Q: What surface does the binder cover on this target, an amidohydrolase family protein from Dethiosulfatibacter aminovorans?

The target sequence: MDASIIFINGNIVTMDNGMIAEALAVENERILYVGDNSQAMKYLSVDTCVVNLKGKTITPVYNRTNPLGFIDDILREAAESNKDNRIYELLESMTLKASRDKKTGMIREGYLADIVVLDSNPLVLSFEMLESINLESVYIDGSLVYEATKREI

The starting 69-residue minibinder: QLYALNDPNEVIDVTKEELQEIGAEIMEDEDYKLTEIITEKKDDGVYVTFELEDKDGNPINGLKVRVIN

This is the structural model for those sequences.
């Protein structure tokens, strides 16, 4: 099987049993592989777009109708829950809600390739620093639907 | 060891399976890092260039292959 896109050298926050991966391969609209850089490259073909993440972070999209709202979704989840603003626990709650369809809300083989590329890792930031994160790109159904041009959003 | 390291302008013919193994091997090597893959579709085949850096971030000779079926 051949990937349409391979992301390498990243911090892939899968929300699948706490797994953090470095690479992600996408075949058309679906996640083909999530794991190590070397294994992801075994899906390389002449038609594959290879994206070097350079240490940037990928997360799932939690709301397909407003996929640029990643930070706002976290803030809303904090206000709606009695969590103590631990970002991972907020993401777990968002994942539980989003993944009820068994197609989205986490980065897992066979799920839809709905992902956000971030310039930094929300899991290593304080809750107060979340708004400093920039969304660099968004993919829905494995297709690029937003890309920053080095301007603020 | 990567192909074509003695002549950075030398292009070798590879199968799809060999392309995949080169990609995987590059990601496993400790001496250099992949920075970019460039694909060029030409009349005589599809050319794939792997651009590399050493551990200090200096560009080094990469690898260029022509993918054959």
């Amino acid at each position: 099987m051949d990937a349409s896109i391979i992301f390498i050298n990243g911090n892939i926050v899968t929300m699948d049993n706490g797994m953090i991966a470095e690479a992600l391969a996408v075949e058309n609209e679906r996640i083909l592989y999530v794991g190590d850089n070397s294994q992801a490259m075994k899906y390389l073909s002449v038609d594959t777009c290879v994206v070097n993440l350079k240490g940037k972070t990928i997360t799932p999209v939690y709301n397909r109708t407003n996929p640029l709202g990643f930070i706002d979704d976290i803030l809303r989840e904090a206000a709606e829950s009695n969590k103590d603003n631990r970002i991972y626990e907020l993401l777990e709650s968002m994942t539980l809600k989003a993944s009820r369809d068994k197609k989205t809300g986490m980065i897992r083989e066979g799920y839809l390739a709905d992902i956000v590329v971030l310039d930094s890792n929300p899991l290593v930031l304080s809750f107060e620093m979340l708004e400093s994160i920039n969304l660099e790109s968004v993919y829905i159904d494995g297709s690029l639907v937003y890309e920053a041009t080095k301007r603020e959003i | 060891q990567l192909y074509a390291l003695n002549d950075p302008n030398e292009v070798i013919d590879v199968t799809k399976e060999e392309l995949q193994e080169i990609g995987a091997e590059i990601m496993e090597d400790e001496d250099y890092k992949l920075t970019e893959i460039i694909t060029e579709k030409k009349d005589d085949g599809v050319y794939v260039t792997f651009e590399l850096e050493d551990k200090d971030g200096n560009p080094i000779n990469g690898l260029k292959v022509r993918v054959i079926n």

A: It covers a helix, a loop and neighbouring strands, where the target's nonpolar Ile8, Met41, Leu44, Val46 and Val50 lie among polar and charged residues. The binder meets them mainly with its first helix and second strand. All structures and changes in binding here are predictions, not measurements.

Q: What do the helix substitutions Gln20Asn and Glu28Asp do in the first round?

A: Predicted affinity falls sharply. Both side chains shorten by one carbon. Asn20 keeps the hydrogen bonds to the target's Lys42 and Leu44 backbone, while Asp28 still bonds to target Ser38 but stops packing against it. That small loss hardly explains the drop.

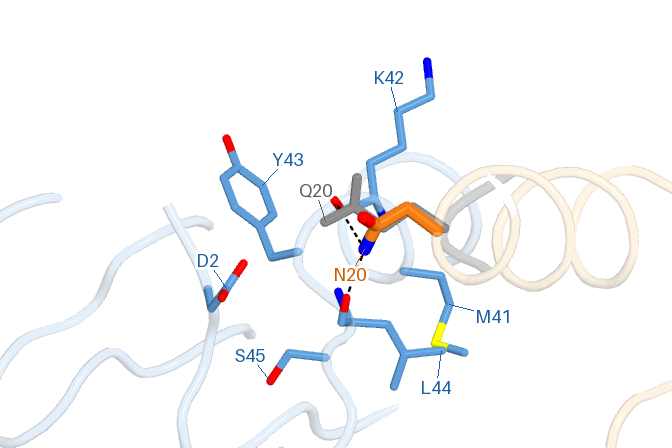
Gln20Asn near target Lys42 and Leu44, with the old side chain gray, the new orange and target residues blue. Throughout, dashed lines are the polar contacts of just the one model drawn; some don't hold up in repeat predictions, and the text doesn't count them.

Q: What about Gly23Lys in the helix and Lys41Gln in the second strand?

A: The pair is predicted to bind far worse, with no reliable placement. Originally, Gly23 grazes target Met41 and Lys41 forms a salt bridge with target Asp47. Crowding and a lost charge pair are both plausible causes.

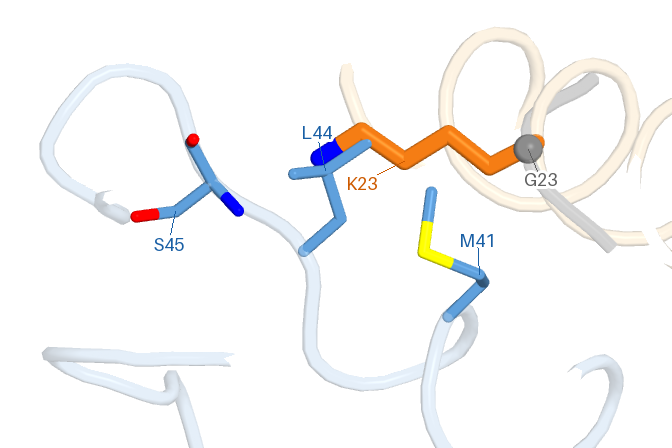
Gly23Lys laid onto the earlier design's pose, near target Met41 and Leu44.

Q: And Leu19Phe with Met27Leu, both in the helix?

A: Predicted affinity is lower. Phe19 adds target Val46 to leucine's contacts with Leu44 and Ser45. Leu27 keeps target Ile8, Asn37 and Met41 but loses Ser38. The binder's Ile37 and Phe50 also leave target Leu44, so the losses may outweigh the gains.

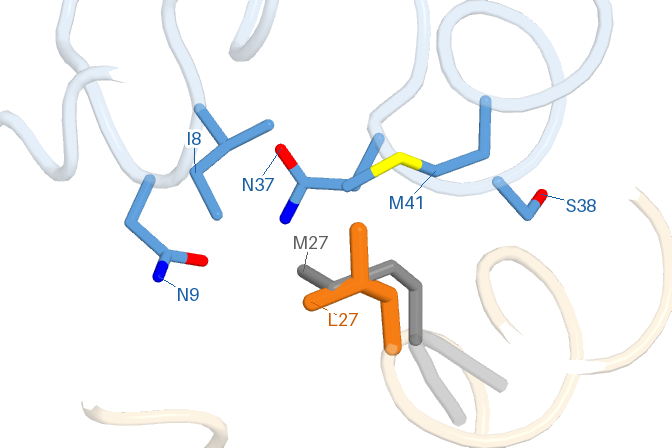
Met27Leu beside target Ile8, Asn37, Ser38 and Met41.

Q: How do Lys16Arg and Leu19Thr fare in that helix?

A: They come out far behind in the prediction, and the binding position becomes uncertain. Arginine could in principle keep Lys16's salt bridge to target Asp2, while threonine offers target Leu44 less nonpolar surface. Neither effect is isolated.

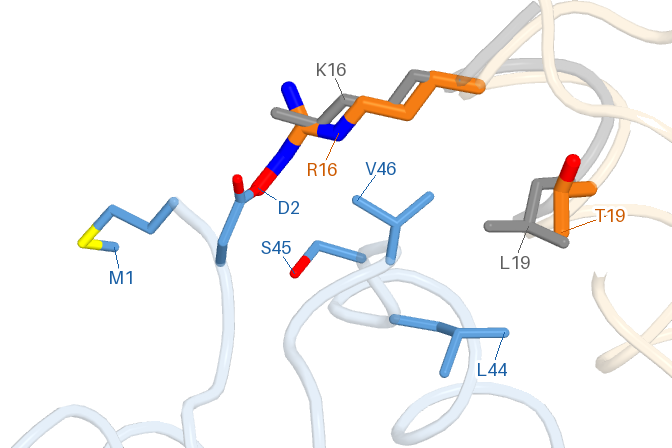
Leu19Thr and Lys16Arg near target Asp2, Leu44 and Ser45.

Q: What happens with Gln20Tyr and, in the second strand, Ile37Leu?

A: Predicted affinity falls steeply, leaving no dependable structure of the complex. Tyrosine removes the amide that bonds to the target backbone, and leucine reshapes a side chain resting on target Leu44 and Val50. Either might spoil the fit.

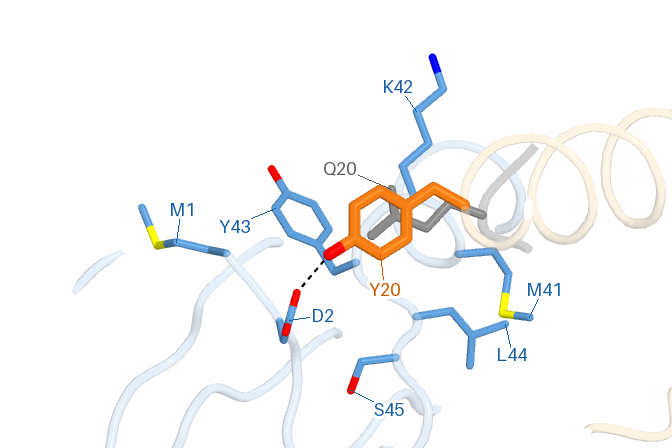
Gln20Tyr beside target Lys42 and Leu44.

Q: And Gln20Val with the strand substitution Leu34Gly?

A: This round is predicted to weaken binding greatly. Val20 touches target Lys42, but its side chain cannot hydrogen-bond. Gly34 gains a backbone bond to target Asn52, which leucine only brushed, yet glycine may loosen the strand. Binder Glu28 also loses its bond to target Ser38.

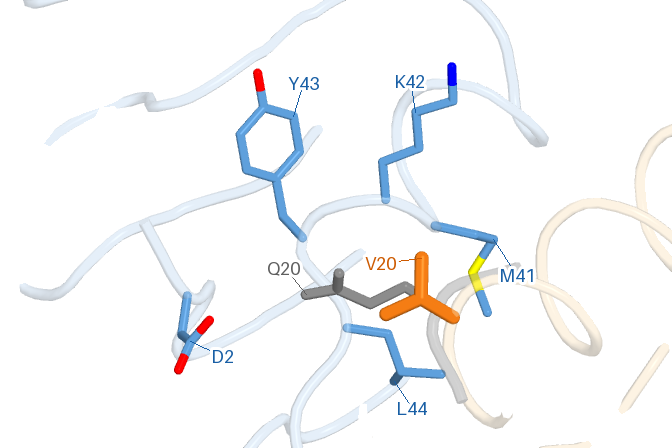
Gln20Val near target Met41, Lys42 and Leu44.

Q: What if Leu19Phe accompanies Phe50Leu in the third strand?

A: Predicted affinity is much lower, and the new contacts cannot be assigned. Both original residues lean on target Leu44, so changing them together may disrupt how that leucine is covered.

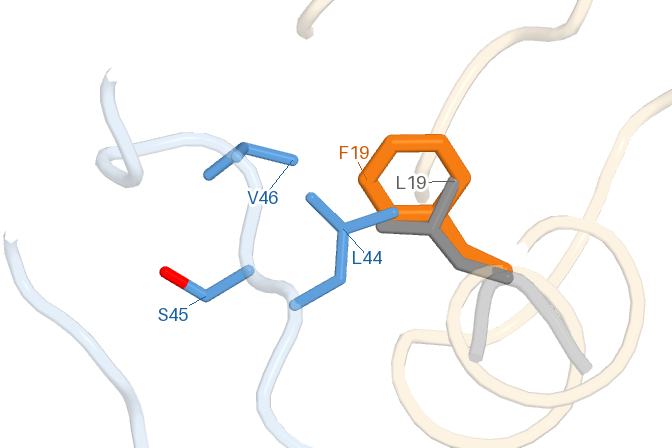
Leu19Phe beside target Leu44, Ser45 and Val46.

Q: How about Lys41Ile with Val67Ile in the fourth strand?

A: The design is predicted to bind worse. Ile67 touches target Val46 just as valine does, but Ile41 gives up the salt bridge to target Asp47 and finds no lasting partner. The missing charge pair is the likelier cause.

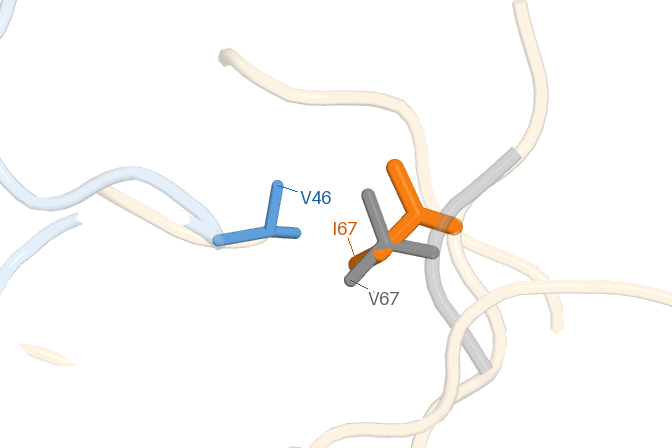
Val67Ile next to target Val46.

Q: And Leu19Thr with Val67Met?

A: Predicted affinity falls a long way, and no clear binding arrangement emerges. The original residues cover the target loop from Leu44 to Val46. Both Thr19 variants fare badly, suggesting that a small polar residue suits it poorly, though each carries a second substitution.

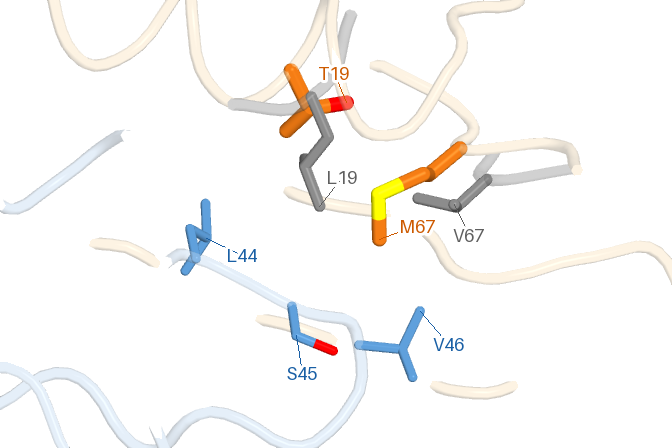
Leu19Thr and Val67Met near target Leu44, Ser45 and Val46.

Q: What about Thr35Asp in the second strand and Ile60Val in a loop?

A: Predicted affinity rises, and this design replaces the start as the running best. Asp35 keeps the backbone hydrogen bond to target Asn52, and its negative charge adds a salt bridge with target Lys54. Position 60 has no persistent target contact either way, so the bridge is the likelier explanation. Both substitutions carry forward.

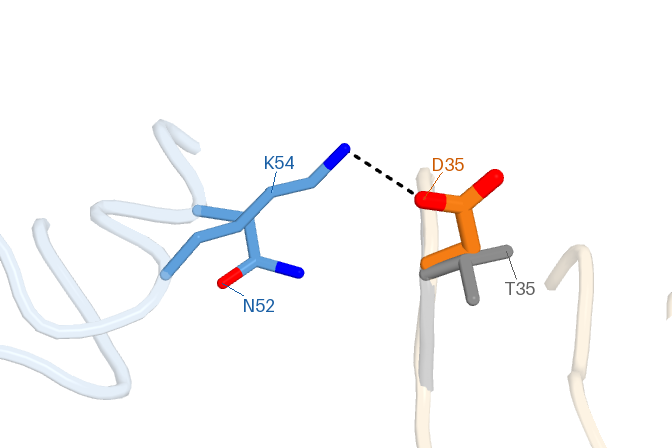
Thr35Asp beside target Asn52 and Lys54.

Q: From there, what do Leu19Tyr and the loop substitution Asp29Ser do?

A: Predicted affinity is about the same, so neither is kept. Tyr19 extends leucine's contacts to target Val46, while binder Phe50 loses target Leu44, perhaps an even trade. Neither residue at 29 steadily engages the target.

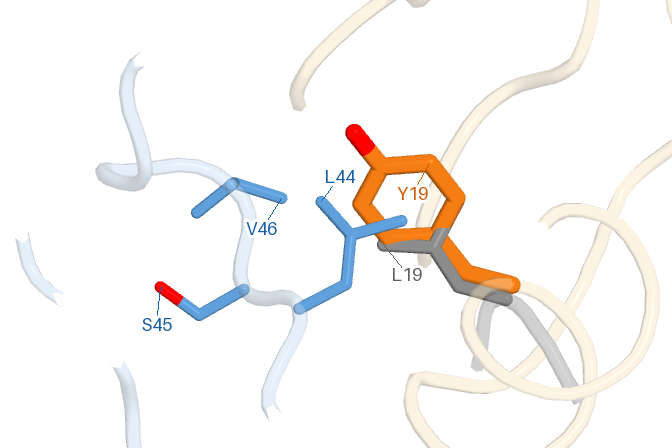
Leu19Tyr near target Leu44, Ser45 and Val46.

Q: And Gln20Asn with Phe50Leu?

A: They are predicted to weaken binding substantially. Asn20 holds on to target Lys42 but loses glutamine's hydrogen bond and packing with target Leu44. Leu50 also slips off that leucine. Both replacements may be too short.

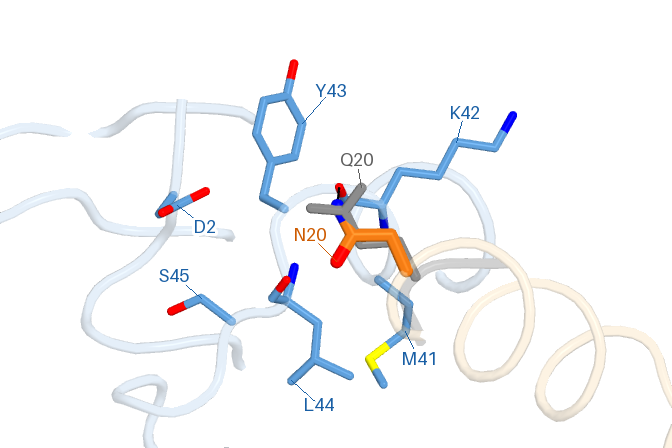
Gln20Asn beside target Lys42, Leu44 and Ser45.

Q: What follows from Glu28Lys and Leu34Ser?

A: Predicted affinity is far lower. Lys28 touches target Ser38 without glutamate's hydrogen bond. In the running best, Leu34 makes a backbone bond to target Asn52, which Ser34 merely skims. Either lost bond could matter.

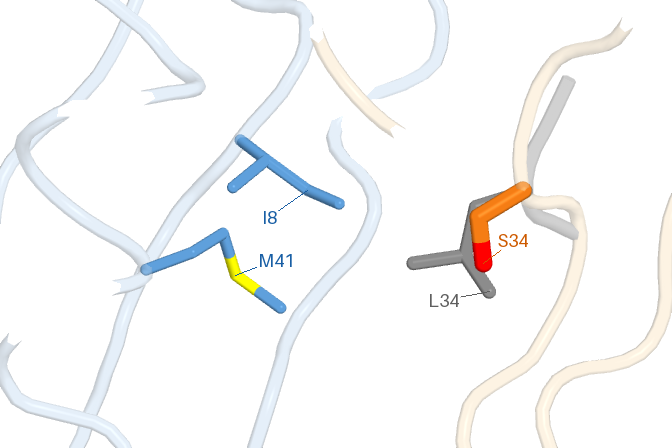
Leu34Ser near target Ile8 and Met41.

Q: How do Leu34Tyr and Ile37Ser compare?

A: They come out level in the prediction and are not kept. Tyr34 retains the backbone bond and adds packing against target Ile8, Val50 and Asn52, while Ser37 nearly loses isoleucine's contact with target Val50. More bulk at one strand position may offset less at the other.

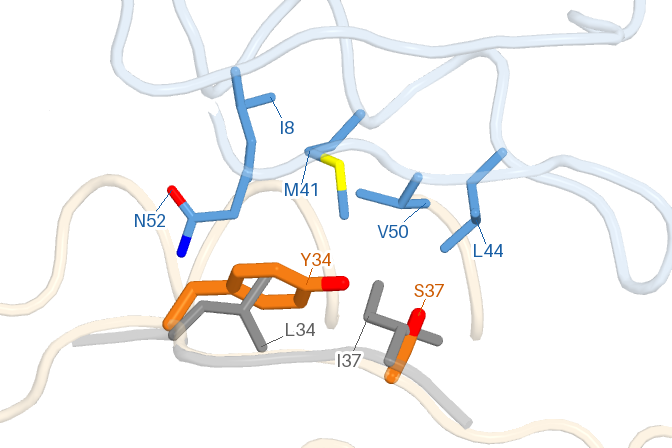
Leu34Tyr and Ile37Ser beside target Ile8, Val50 and Asn52.

Q: And Ala24Val with Glu28Met in the helix?

A: Predicted affinity is essentially unchanged, and the running best stands. Val24 adds target Met41 to alanine's contacts with Ser38 and Lys42. Met28 stays against target Ser38 but loses the hydrogen bond, for which the extra packing may compensate.

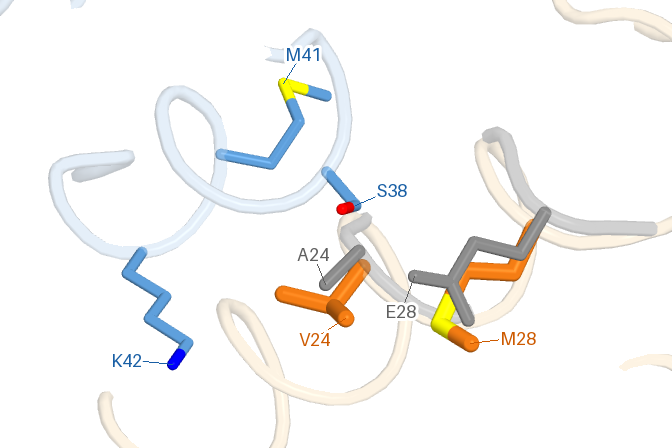
Ala24Val and Glu28Met near target Ser38, Met41 and Lys42.

Q: What about Gln20Asn with Ile37Glu?

A: This pair is predicted to bind much worse. Asn20 keeps both bonds to the target backbone but no longer packs against target Leu44. Glu37 still touches target Val50, placing a charge on nonpolar surface, which is probably costly.

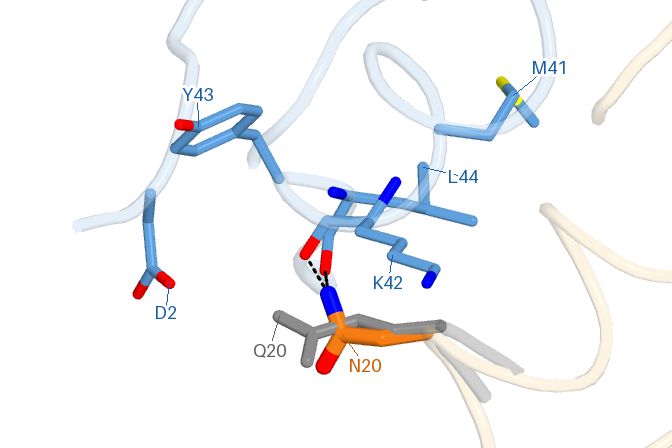
Gln20Asn near target Met41, Lys42 and Leu44.

Q: And Leu19Tyr with Ile37Trp?

A: Predicted affinity is higher, and both join the running best. Where isoleucine touches only target Val50, tryptophan's broad ring also covers Ile8, Met41 and Leu44. Tyr19 keeps target Leu44 and Ser45, while several contacts shift elsewhere. Since Tyr19 appeared earlier in a neutral pair, Trp37 probably contributes more, although no round isolates it.

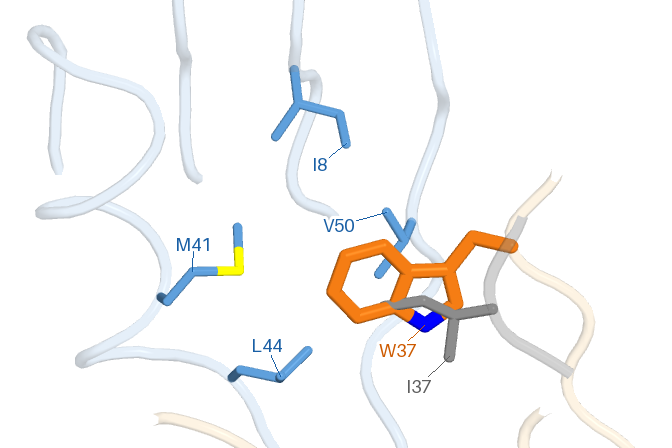
Ile37Trp beside target Ile8, Met41, Leu44 and Val50.

Q: What do Gly23Pro and Leu34Gly do?

A: Predicted affinity falls heavily, and the binder has no convincing placement. Beforehand, Gly23 lies near target Met41 and Leu34 rests on target Asn52. Proline tends to break helices and glycine to loosen strands, so the binder's fold may suffer.

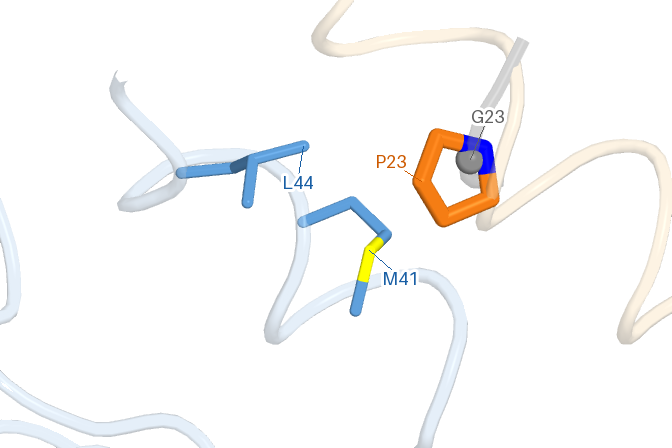
Gly23Pro laid onto the earlier design's pose, near target Met41 and Leu44.

Q: And Tyr19Val with Gln20Leu?

A: They come out far behind in the prediction, with no trustworthy contacts to read. Valine may be too small to cover target Leu44 and Ser45, and leucine cannot reproduce glutamine's hydrogen bonds to the target backbone.

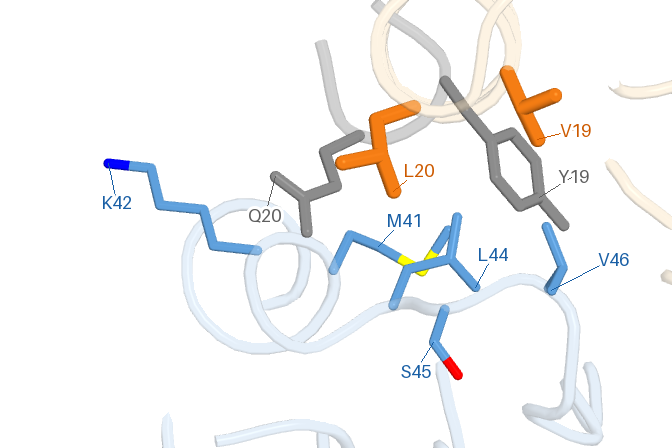
Gln20Leu and Tyr19Val near target Lys42, Leu44 and Ser45.

Q: Which design is best overall?

A: The one carrying Leu19Tyr, Thr35Asp, Ile37Trp and Ile60Val. It is predicted to bind far better than the start, and its interface is modelled with confidence.

Its sequence: QLYALNDPNEVIDVTKEEYQEIGAEIMEDEDYKLDEWITEKKDDGVYVTFELEDKDGNPVNGLKVRVIN

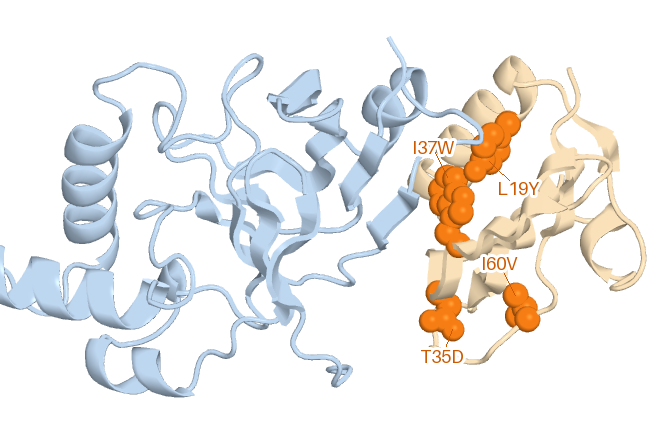
The final complex, with the target pale blue, the binder pale orange and side chains that differ from the start as orange spheres.

Q: What does this target want from a binder?

A: The predictions favor broad nonpolar cover bordered by matched charges, though paired substitutions make individual roles an inference. On the binder, that means a large aromatic at 37 over the target's Ile8, Met41, Leu44 and Val50, with leucine or tyrosine at 19 and nonpolar residues at 24, 27 and 67. Glutamine at 20 appears to have the reach to both bond and pack with the target; every pair replacing it falls far behind.

Around the edge, the favored design pairs binder Asp35 and Glu36 with target Lys54, binder Lys16 with target Asp2, and binder Lys41 with target Asp47. The predictions argue against threonine or valine at 19, lysine or proline at 23, glycine or serine at 34, glutamate at 37, leucine at 50, and removing the positive charge at 41.